Mutating a minibinder against a DUF4376 domain-containing protein

The target is a DUF4376 domain-containing protein: MKKEQMVVSAIASTPHDVFFDDRDQAVPYTATADDVASTGQQIWQELQSGKWGEIAPFTVTPEMLEAAREARRQEIEAWRTEQEAKPFTFEWNGRIWNAGPDSLGRLSPVVMLAKSVTAQTHMAWSDADNQQVKLSMPELEELAAAMVQAQVDRNDEIYRRQREMKEELNNLEDLHSIRAFDVE

Starting binder: GKEKYNDKENAPPIFVDKGSGKIYILTDGELKTFSNIDDALKELKKYYSEETVSLLKKLFTAKNEKEIDKYWEELEEALKENGESVFLFI

Predicted starting complex, target first:
Amino acid sequence: MKKEQMVVSAIASTPHDVFFDDRDQAVPYTATADDVASTGQQIWQELQSGKWGEIAPFTVTPEMLEAAREARRQEIEAWRTEQEAKPFTFEWNGRIWNAGPDSLGRLSPVVMLAKSVTAQTHMAWSDADNQQVKLSMPELEELAAAMVQAQVDRNDEIYRRQREMKEELNNLEDLHSIRAFDVE
Amino acid sequence: GKEKYNDKENAPPIFVDKGSGKIYILTDGELKTFSNIDDALKELKKYYSEETVSLLKKLFTAKNEKEIDKYWEELEEALKENGESVFLFI
């Protein structure tokens, strides 16, 4: 037999989570068996009623869906920031070189300084295998340009993946799927 | 043991301006400028073996290309032996 009360506070309402777990405790009684078993049956029935799908935690509101989507959107944004910050490698002039924001941050000021200071006669940069490679000024500039291009290309790939994930997320319409969405 | 720069990811570029006598060391987007060699070497001792710091000192004080060529070759050998890396512009 079903009862009305969902359990906004039912189980002794643990202080906080009226939706926490409605496995209940027992419920219902008829009027004829009221006294002795009545309270226990009533409690049982209220709890069974809460287990049924009238359970408030299972009534998903549009606000709950949008909050869940926003949480995943924030993860996608964090993922993008993390991906754009990662080191990677690219090929230039028959060698593999390190790239990424840290590599650019080290190389770009050096290129600018080298262009502003005359008489530099020994310039080298390390490839991905930690080999010192002597470079002329034009070669150092070409390496820097190639590294920038590699970063732009990688960031474009990351951006396209970000858009794909956001579209996939927006197409999910149930709370479970939204909360289980993998950001990768 | 002493802390060492192990590879390209952690080795700061070192730029020597022989005209001004300044040494620039780039770490994580910060340009550290040293107006004298001893201060630059104190910073580098945190990261490099004594052999490497000694060779860097010789490079910083080298008077001509022949000395630079010599100490550069010695530096490359010491870096290999000590498992160190440096990005030097001089």

All structures and effects on binding described here come from computation rather than measurement.

The first variant is W72->H + F89->Y. Binder W72, on a helix, rests against target H122, A124 and K134, and strand residue F89 sits among target V110, M123, W125 and L140. The variant ranks lower, so the starting design remains the running best. Its pose is uncertain, but both replacements are more polar and may suit these largely nonpolar contacts less well.

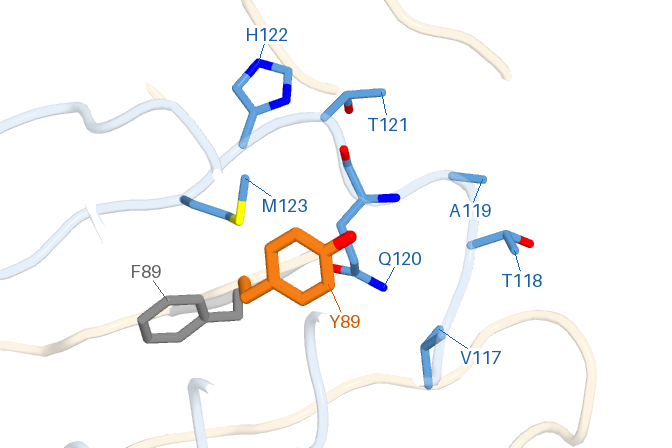
F89->Y overlaid on the earlier pose near target Q120 and M123, with the old side chain gray, the new one orange and target residues blue. In every panel, a dashed line is a polar contact in that particular model; the text counts only contacts that most of the models share.

In V16->L + E65->I + S85->M, the old residues hydrogen-bond to target Q120, T121 and N130 respectively, V16 through its backbone. The ranking is about the same, and the mutations are dropped. All three bonds give way to simple contact, and M85 also reaches target S126, so the bonds may be dispensable or offset by packing.

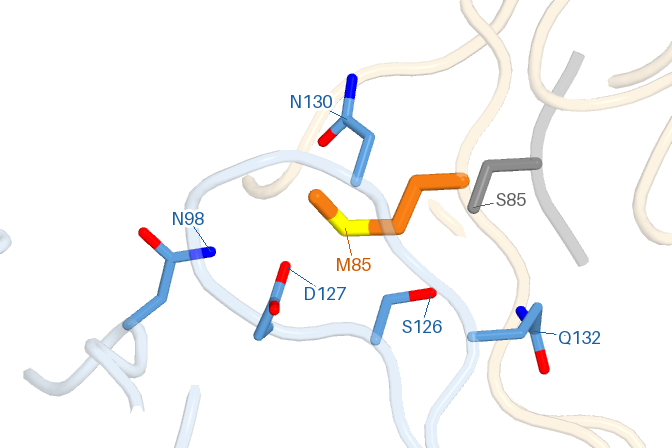
S85->M beside target S126 and N130.

V16->F + V86->L enlarges two valines whose backbones bond to target Q120 and Q132. The predicted effect is neutral, and the running best stands. No reliable pose emerges, though backbone contacts could plausibly tolerate different side chains.

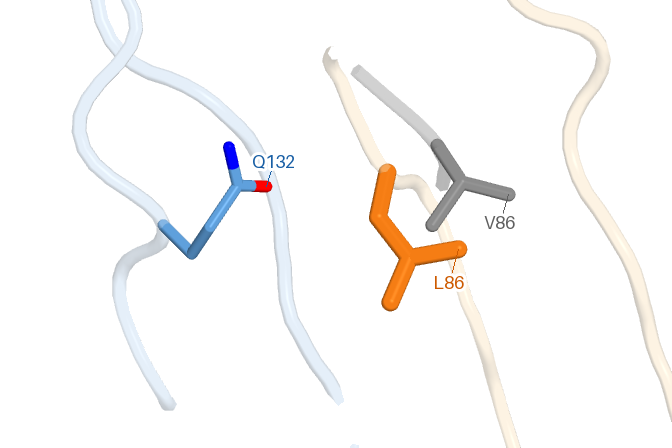
V86->L next to target Q132.

F15->H + W72->T + F87->T replaces three aromatics. Binder F15 lies against target L113, A114, V117 and Q120, W72 against H122, A124 and K134, and F87 against W125 and S126. This variant comes out behind in the prediction. Its placement is unresolved, and lost hydrophobic surface is a likely cause.

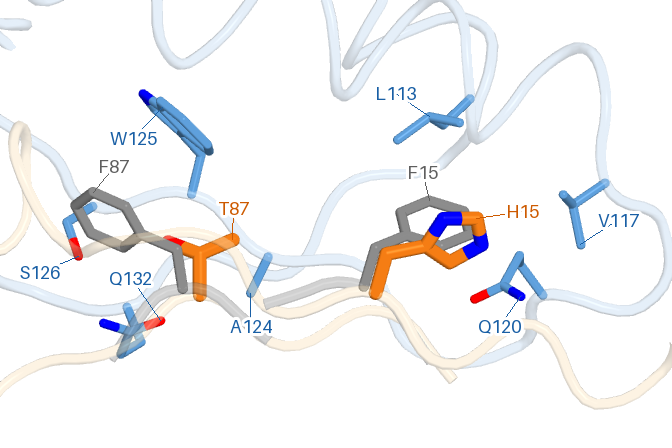
F15->H and F87->T overlaid on the earlier pose, with target L113, V117 and W125.

Next is N6->I + P13->I + L26->V + W72->F. Binder N6 has no stable contact, P13 meets target R106, V110 and W125, L26 meets target P109, and W72 covers the target's H122 patch. The predicted effect is negative. Without a dependable pose, the loss cannot be traced to any one mutation.

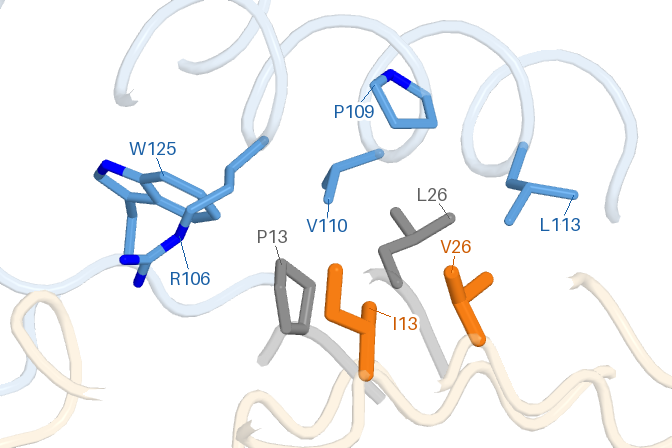
P13->I and L26->V near target R106, P109 and W125.

D7->Y + E84->N removes two acidic loop residues, D7 without a lasting contact and E84 just grazing target N130. The pair ranks higher and becomes the running best. The binder shifts, bringing its Y5 onto target P87 and breaking its E65 bond to target T121. Y7 only brushes target N98 and R106, and N84 target S126, so the gain may come from the repositioning.

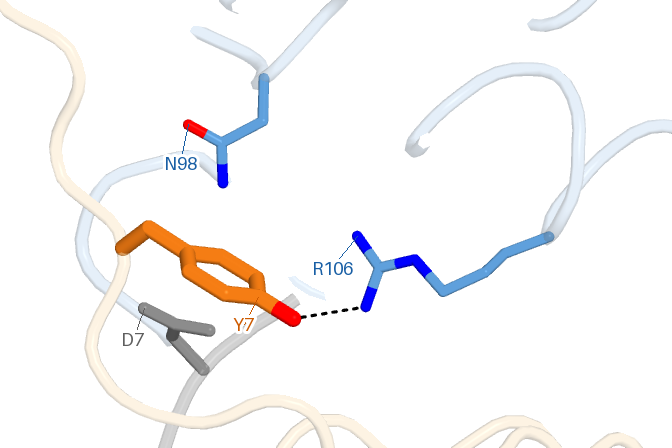
D7->Y near target N98 and R106, with the old binder overlaid on the new pose.

L31->H + I68->N + W72->Q makes three nonpolar positions polar. Binder L31 skims target L113, while I68 and W72 share target H122 and W72 also covers A124. The variant is predicted to bind much more weakly. No trustworthy pose is found, but the helix probably loses the surface it lays against the target's strand.

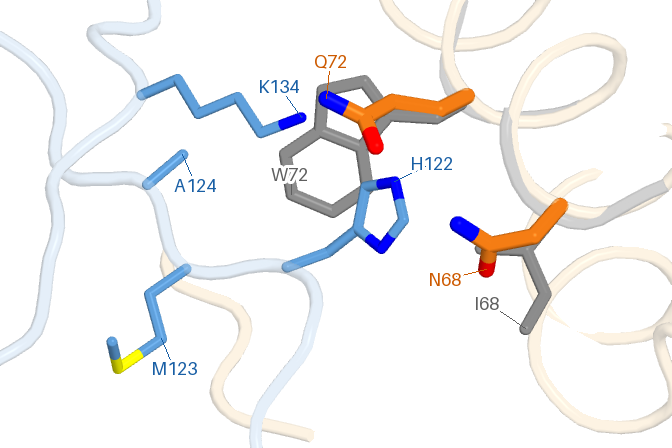
W72->Q and I68->N overlaid on the earlier pose, with target H122 and A124.

Y5->H + F87->Y + F89->Y alters three rings. Binder Y5 touches target P87, F88 and N98, binder F87 leans on target W125, and F89 contacts target M123 while pairing backbones with H122. The combination is computed to be strongly unfavorable. The geometry is uncertain, though burying new hydroxyls without partners could be costly.

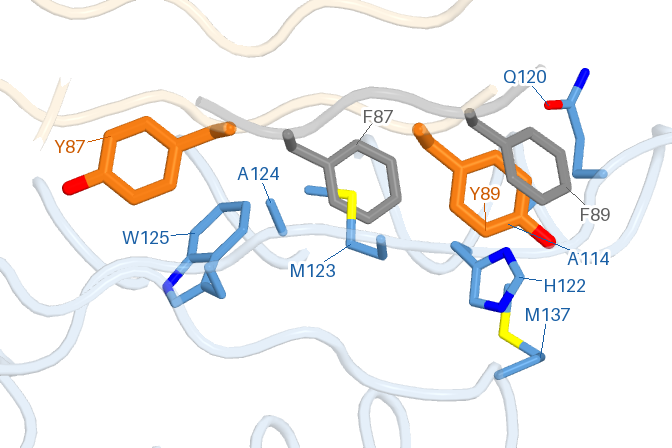
F89->Y and F87->Y near target M123 and W125.

In K8->P + E76->L + N84->E + F87->N, the old K8 touches target N130, E76 has no steady partner, N84 grazes target S126 and F87 rests on target W125. This variant ranks far higher, and all four mutations carry forward. N87 keeps the W125 contact and adds hydrogen bonds to target S126, including its backbone. P8 meets target N98 and S126, L76 reaches target Q132 and K134, and the restored E84 makes only glancing contact. Binder E73 gains a salt bridge to target K134, and V16 and E65 regain their bonds. An amide suited to the target's strand and extra helix packing may both contribute, but neither is tested alone.

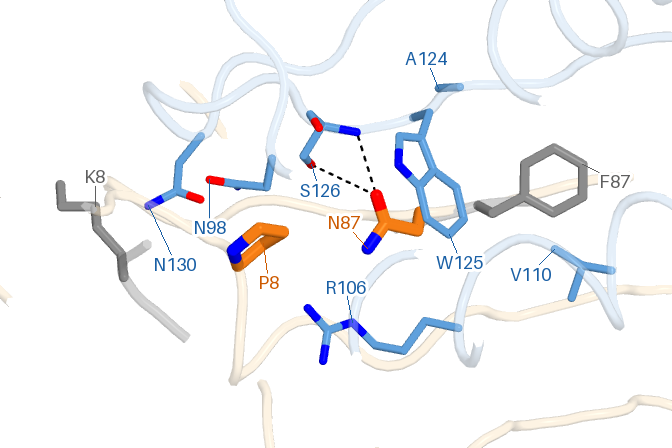
F87->N and K8->P with target N98, W125 and S126.

D69->A + F89->S shortens a helix residue bonded to target H122 and the ring lodged among target V110, M123, W125 and L140. The result ranks below the running best. A69 hardly reaches H122, and S89 bonds to target Q120 but keeps only M123 from the hydrophobic cluster. The new bond apparently cannot repay what is lost.

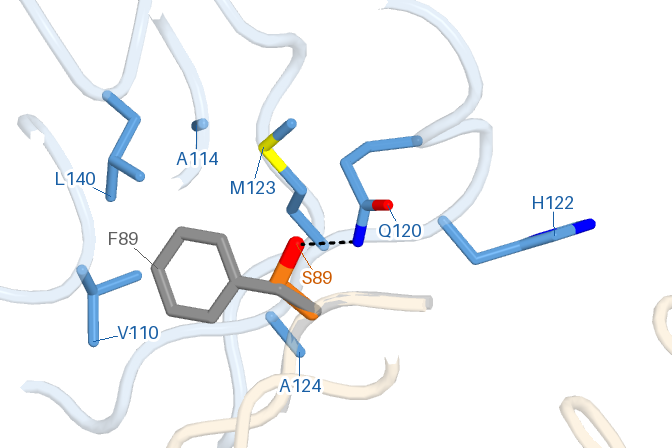
F89->S among target V110, Q120, M123 and L140.

Y7->Q + P13->W changes a loop tyrosine that touches target P87 and bonds through its backbone to N98, and a proline set against target R106, V110 and W125. Binding is predicted to be weaker. W13 adds target L113 and a bond to the R106 backbone, but binder Y5, N6 and Q7 lose contacts and L26 leaves target P109. The bulky indole may displace its neighbors.

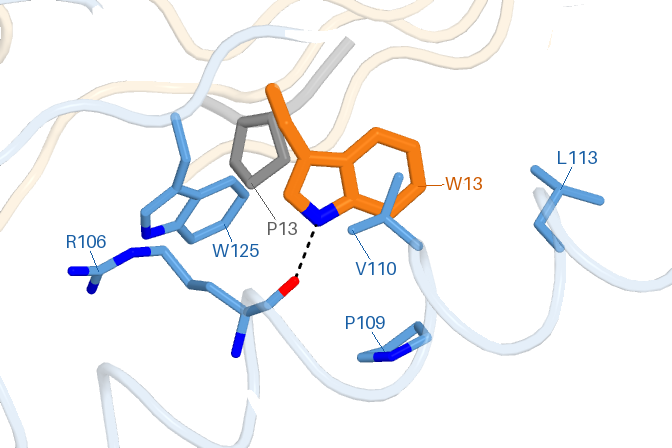
P13->W against target R106, V110, L113 and W125.

In D17->L + W72->Y + E73->G, binder D17 starts against target V117, W72 across target H122, M123 and A124, and E73 paired with target K134. The variant falls far behind in the prediction and has no reliable pose. Glycine cannot make the salt bridge and may loosen the helix, while tyrosine offers less surface than tryptophan.

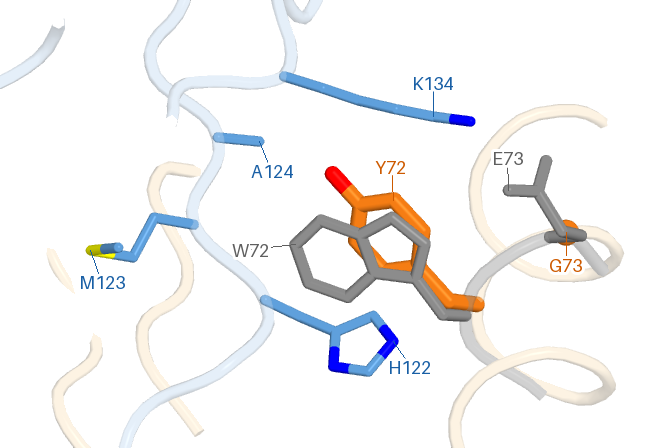
W72->Y and E73->G overlaid on the earlier pose, with target H122 and K134.

Y7->D + P8->K + N87->Y restores two starting residues and puts a ring at position 87. Binder Y7 and P8 together contact target P87, N98 and S126, and N87 bonds to S126. The change is computed to be unfavorable. K8 finds bonds to target R106 and A128, but D7 has no stable partner. Y87 lies against target R106, W125 and S126 without the amide's hydrogen bonds, which may explain part of the drop.

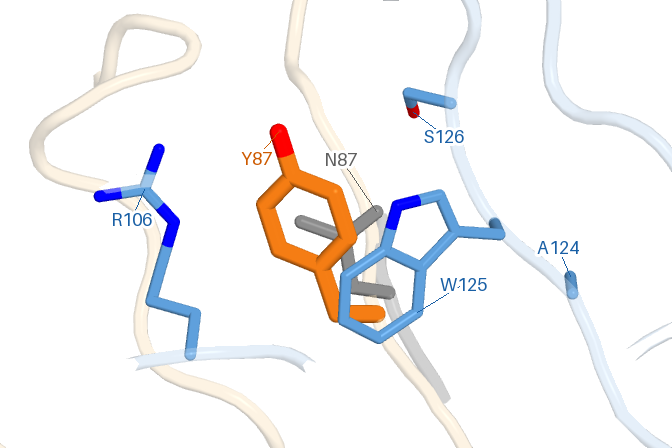
N87->Y beside target R106, W125 and S126.

Y5->W + P8->N + F15->M + E73->F follows. Binder Y5 touches target P87 and F88, P8 touches N98 and S126, F15 covers the target's L113 patch, and E73 pairs with K134. The prediction hardly moves, and the running best is kept. W5 and F73 disengage and N8 only skims target N130, while M15 fits against target V110, L113, A114 and V117. Methionine seems an adequate hydrophobic substitute, and the salt bridge looks nonessential.

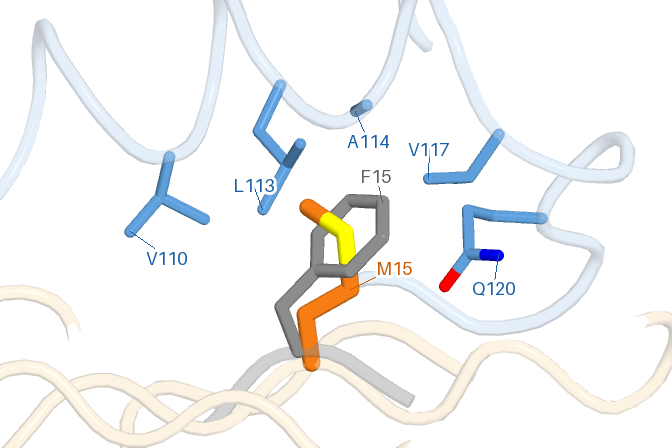
F15->M against target V110, L113, A114 and V117.

In Y7->Q + L26->Y + V86->A, the old Y7 contacts target P87 and N98, strand residue L26 lies on target R106 and P109, and V86 touches target Q132 with its backbone bonded to S126. The variant is predicted to bind more tightly and becomes the running best. Y26 spreads over target G105, R106 and P109 and hydrogen-bonds to the G105 backbone. The A86 backbone bonds to both S126 and Q132, and although Q7 lets go, binder P8 gains a backbone bond to N98. Anchoring to the target's helix is a plausible, though not isolated, source of the gain.

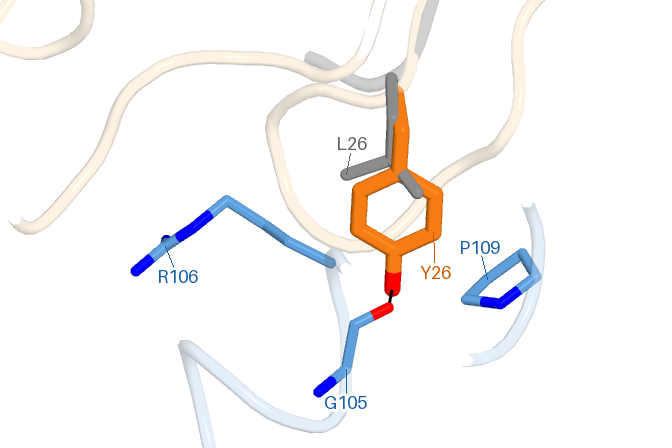
L26->Y beside target G105, R106 and P109.

N10->S + S85->Q + L88->I + I90->L alters two loops and the binder's C-terminal strand. N10 grazes target R106, S85 bonds to target S126, and L88 and I90 pair backbones with target A124 and with T121 and H122, respectively. The predicted effect is strongly negative. Strand pairing survives and S10 bonds to R106, while Q85 loses its hydrogen bond and binder P8 loses target N98, A128 and N130. These contacts do not readily explain so large a drop.

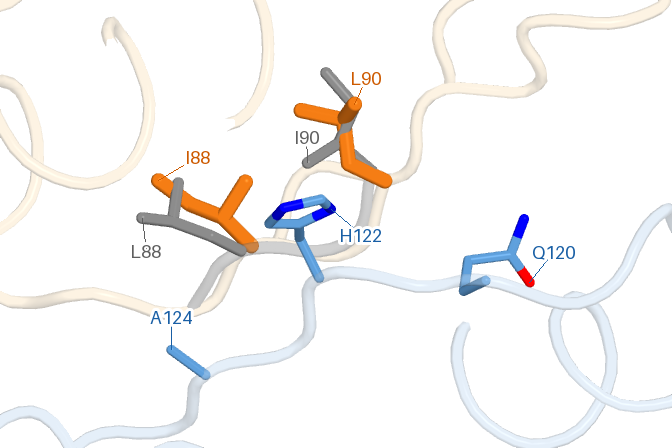
I90->L and L88->I along target Q120, H122 and A124.

F15->L + Y26->N replaces the ring covering target V110, L113, A114, V117 and Q120 and the tyrosine anchored at target G105. The variant ranks about level with the running best and is not adopted. L15 retains L113, A114 and Q120, and N26 bonds to the backbone of target G105 and R106. Hydrogen bonding may therefore matter more than a ring at position 26.

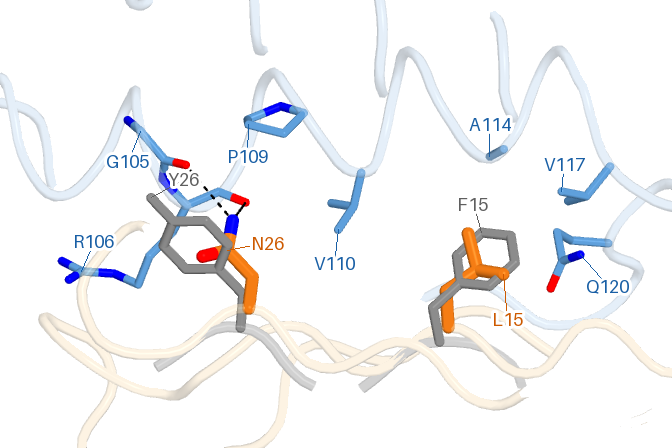
F15->L and Y26->N with target G105, R106, A114 and Q120.

The best design overall carries D7->Q + K8->P + L26->Y + E76->L + V86->A + F87->N. It ranks far higher than the start, and its interface is predicted with confidence: GKEKYNQPENAPPIFVDKGSGKIYIYTDGELKTFSNIDDALKELKKYYSEETVSLLKKLFTAKNEKEIDKYWEELLEALKENGESANLFI

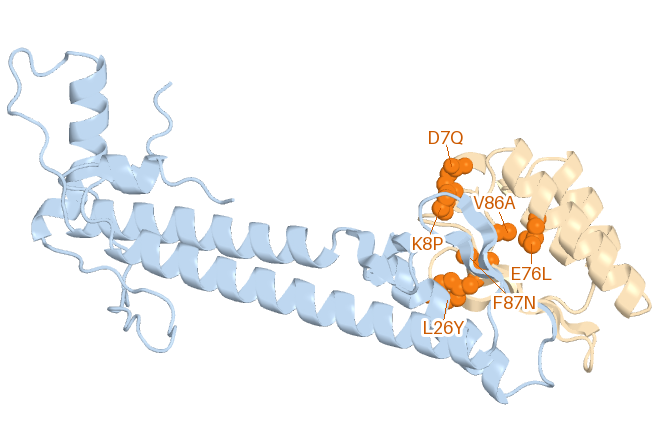
The final complex, with the target pale blue, the binder pale orange and side chains that differ from the start as orange spheres.

The predictions favor a binder that pairs the backbone of L88 and I90 with target T121, H122 and A124 and flanks that pairing with hydrophobic side chains. These are F89 among target V110, M123, W125 and L140, W72 over target H122 to A124, and a compact P13 against target R106, V110 and W125. Every variant replacing one of those three ranks lower, although none changes it alone. Binder position 15 appears to need a nonpolar side chain, with phenylalanine, methionine and leucine all tolerated.

Polar groups seem favored where they can reach the target's backbone, as with N87 at target S126 and tyrosine or asparagine at position 26 near target G105. Binder P8, L76 and A86 accompany gains, while contacts from positions 5, 7 and 73 look expendable. The predictions argue against polar replacements at 89, smaller residues at 72 and added bulk at 13. They also suggest caution with conservative swaps at 88 and 90, which belong to a variant that ranks far lower despite intact strand pairing.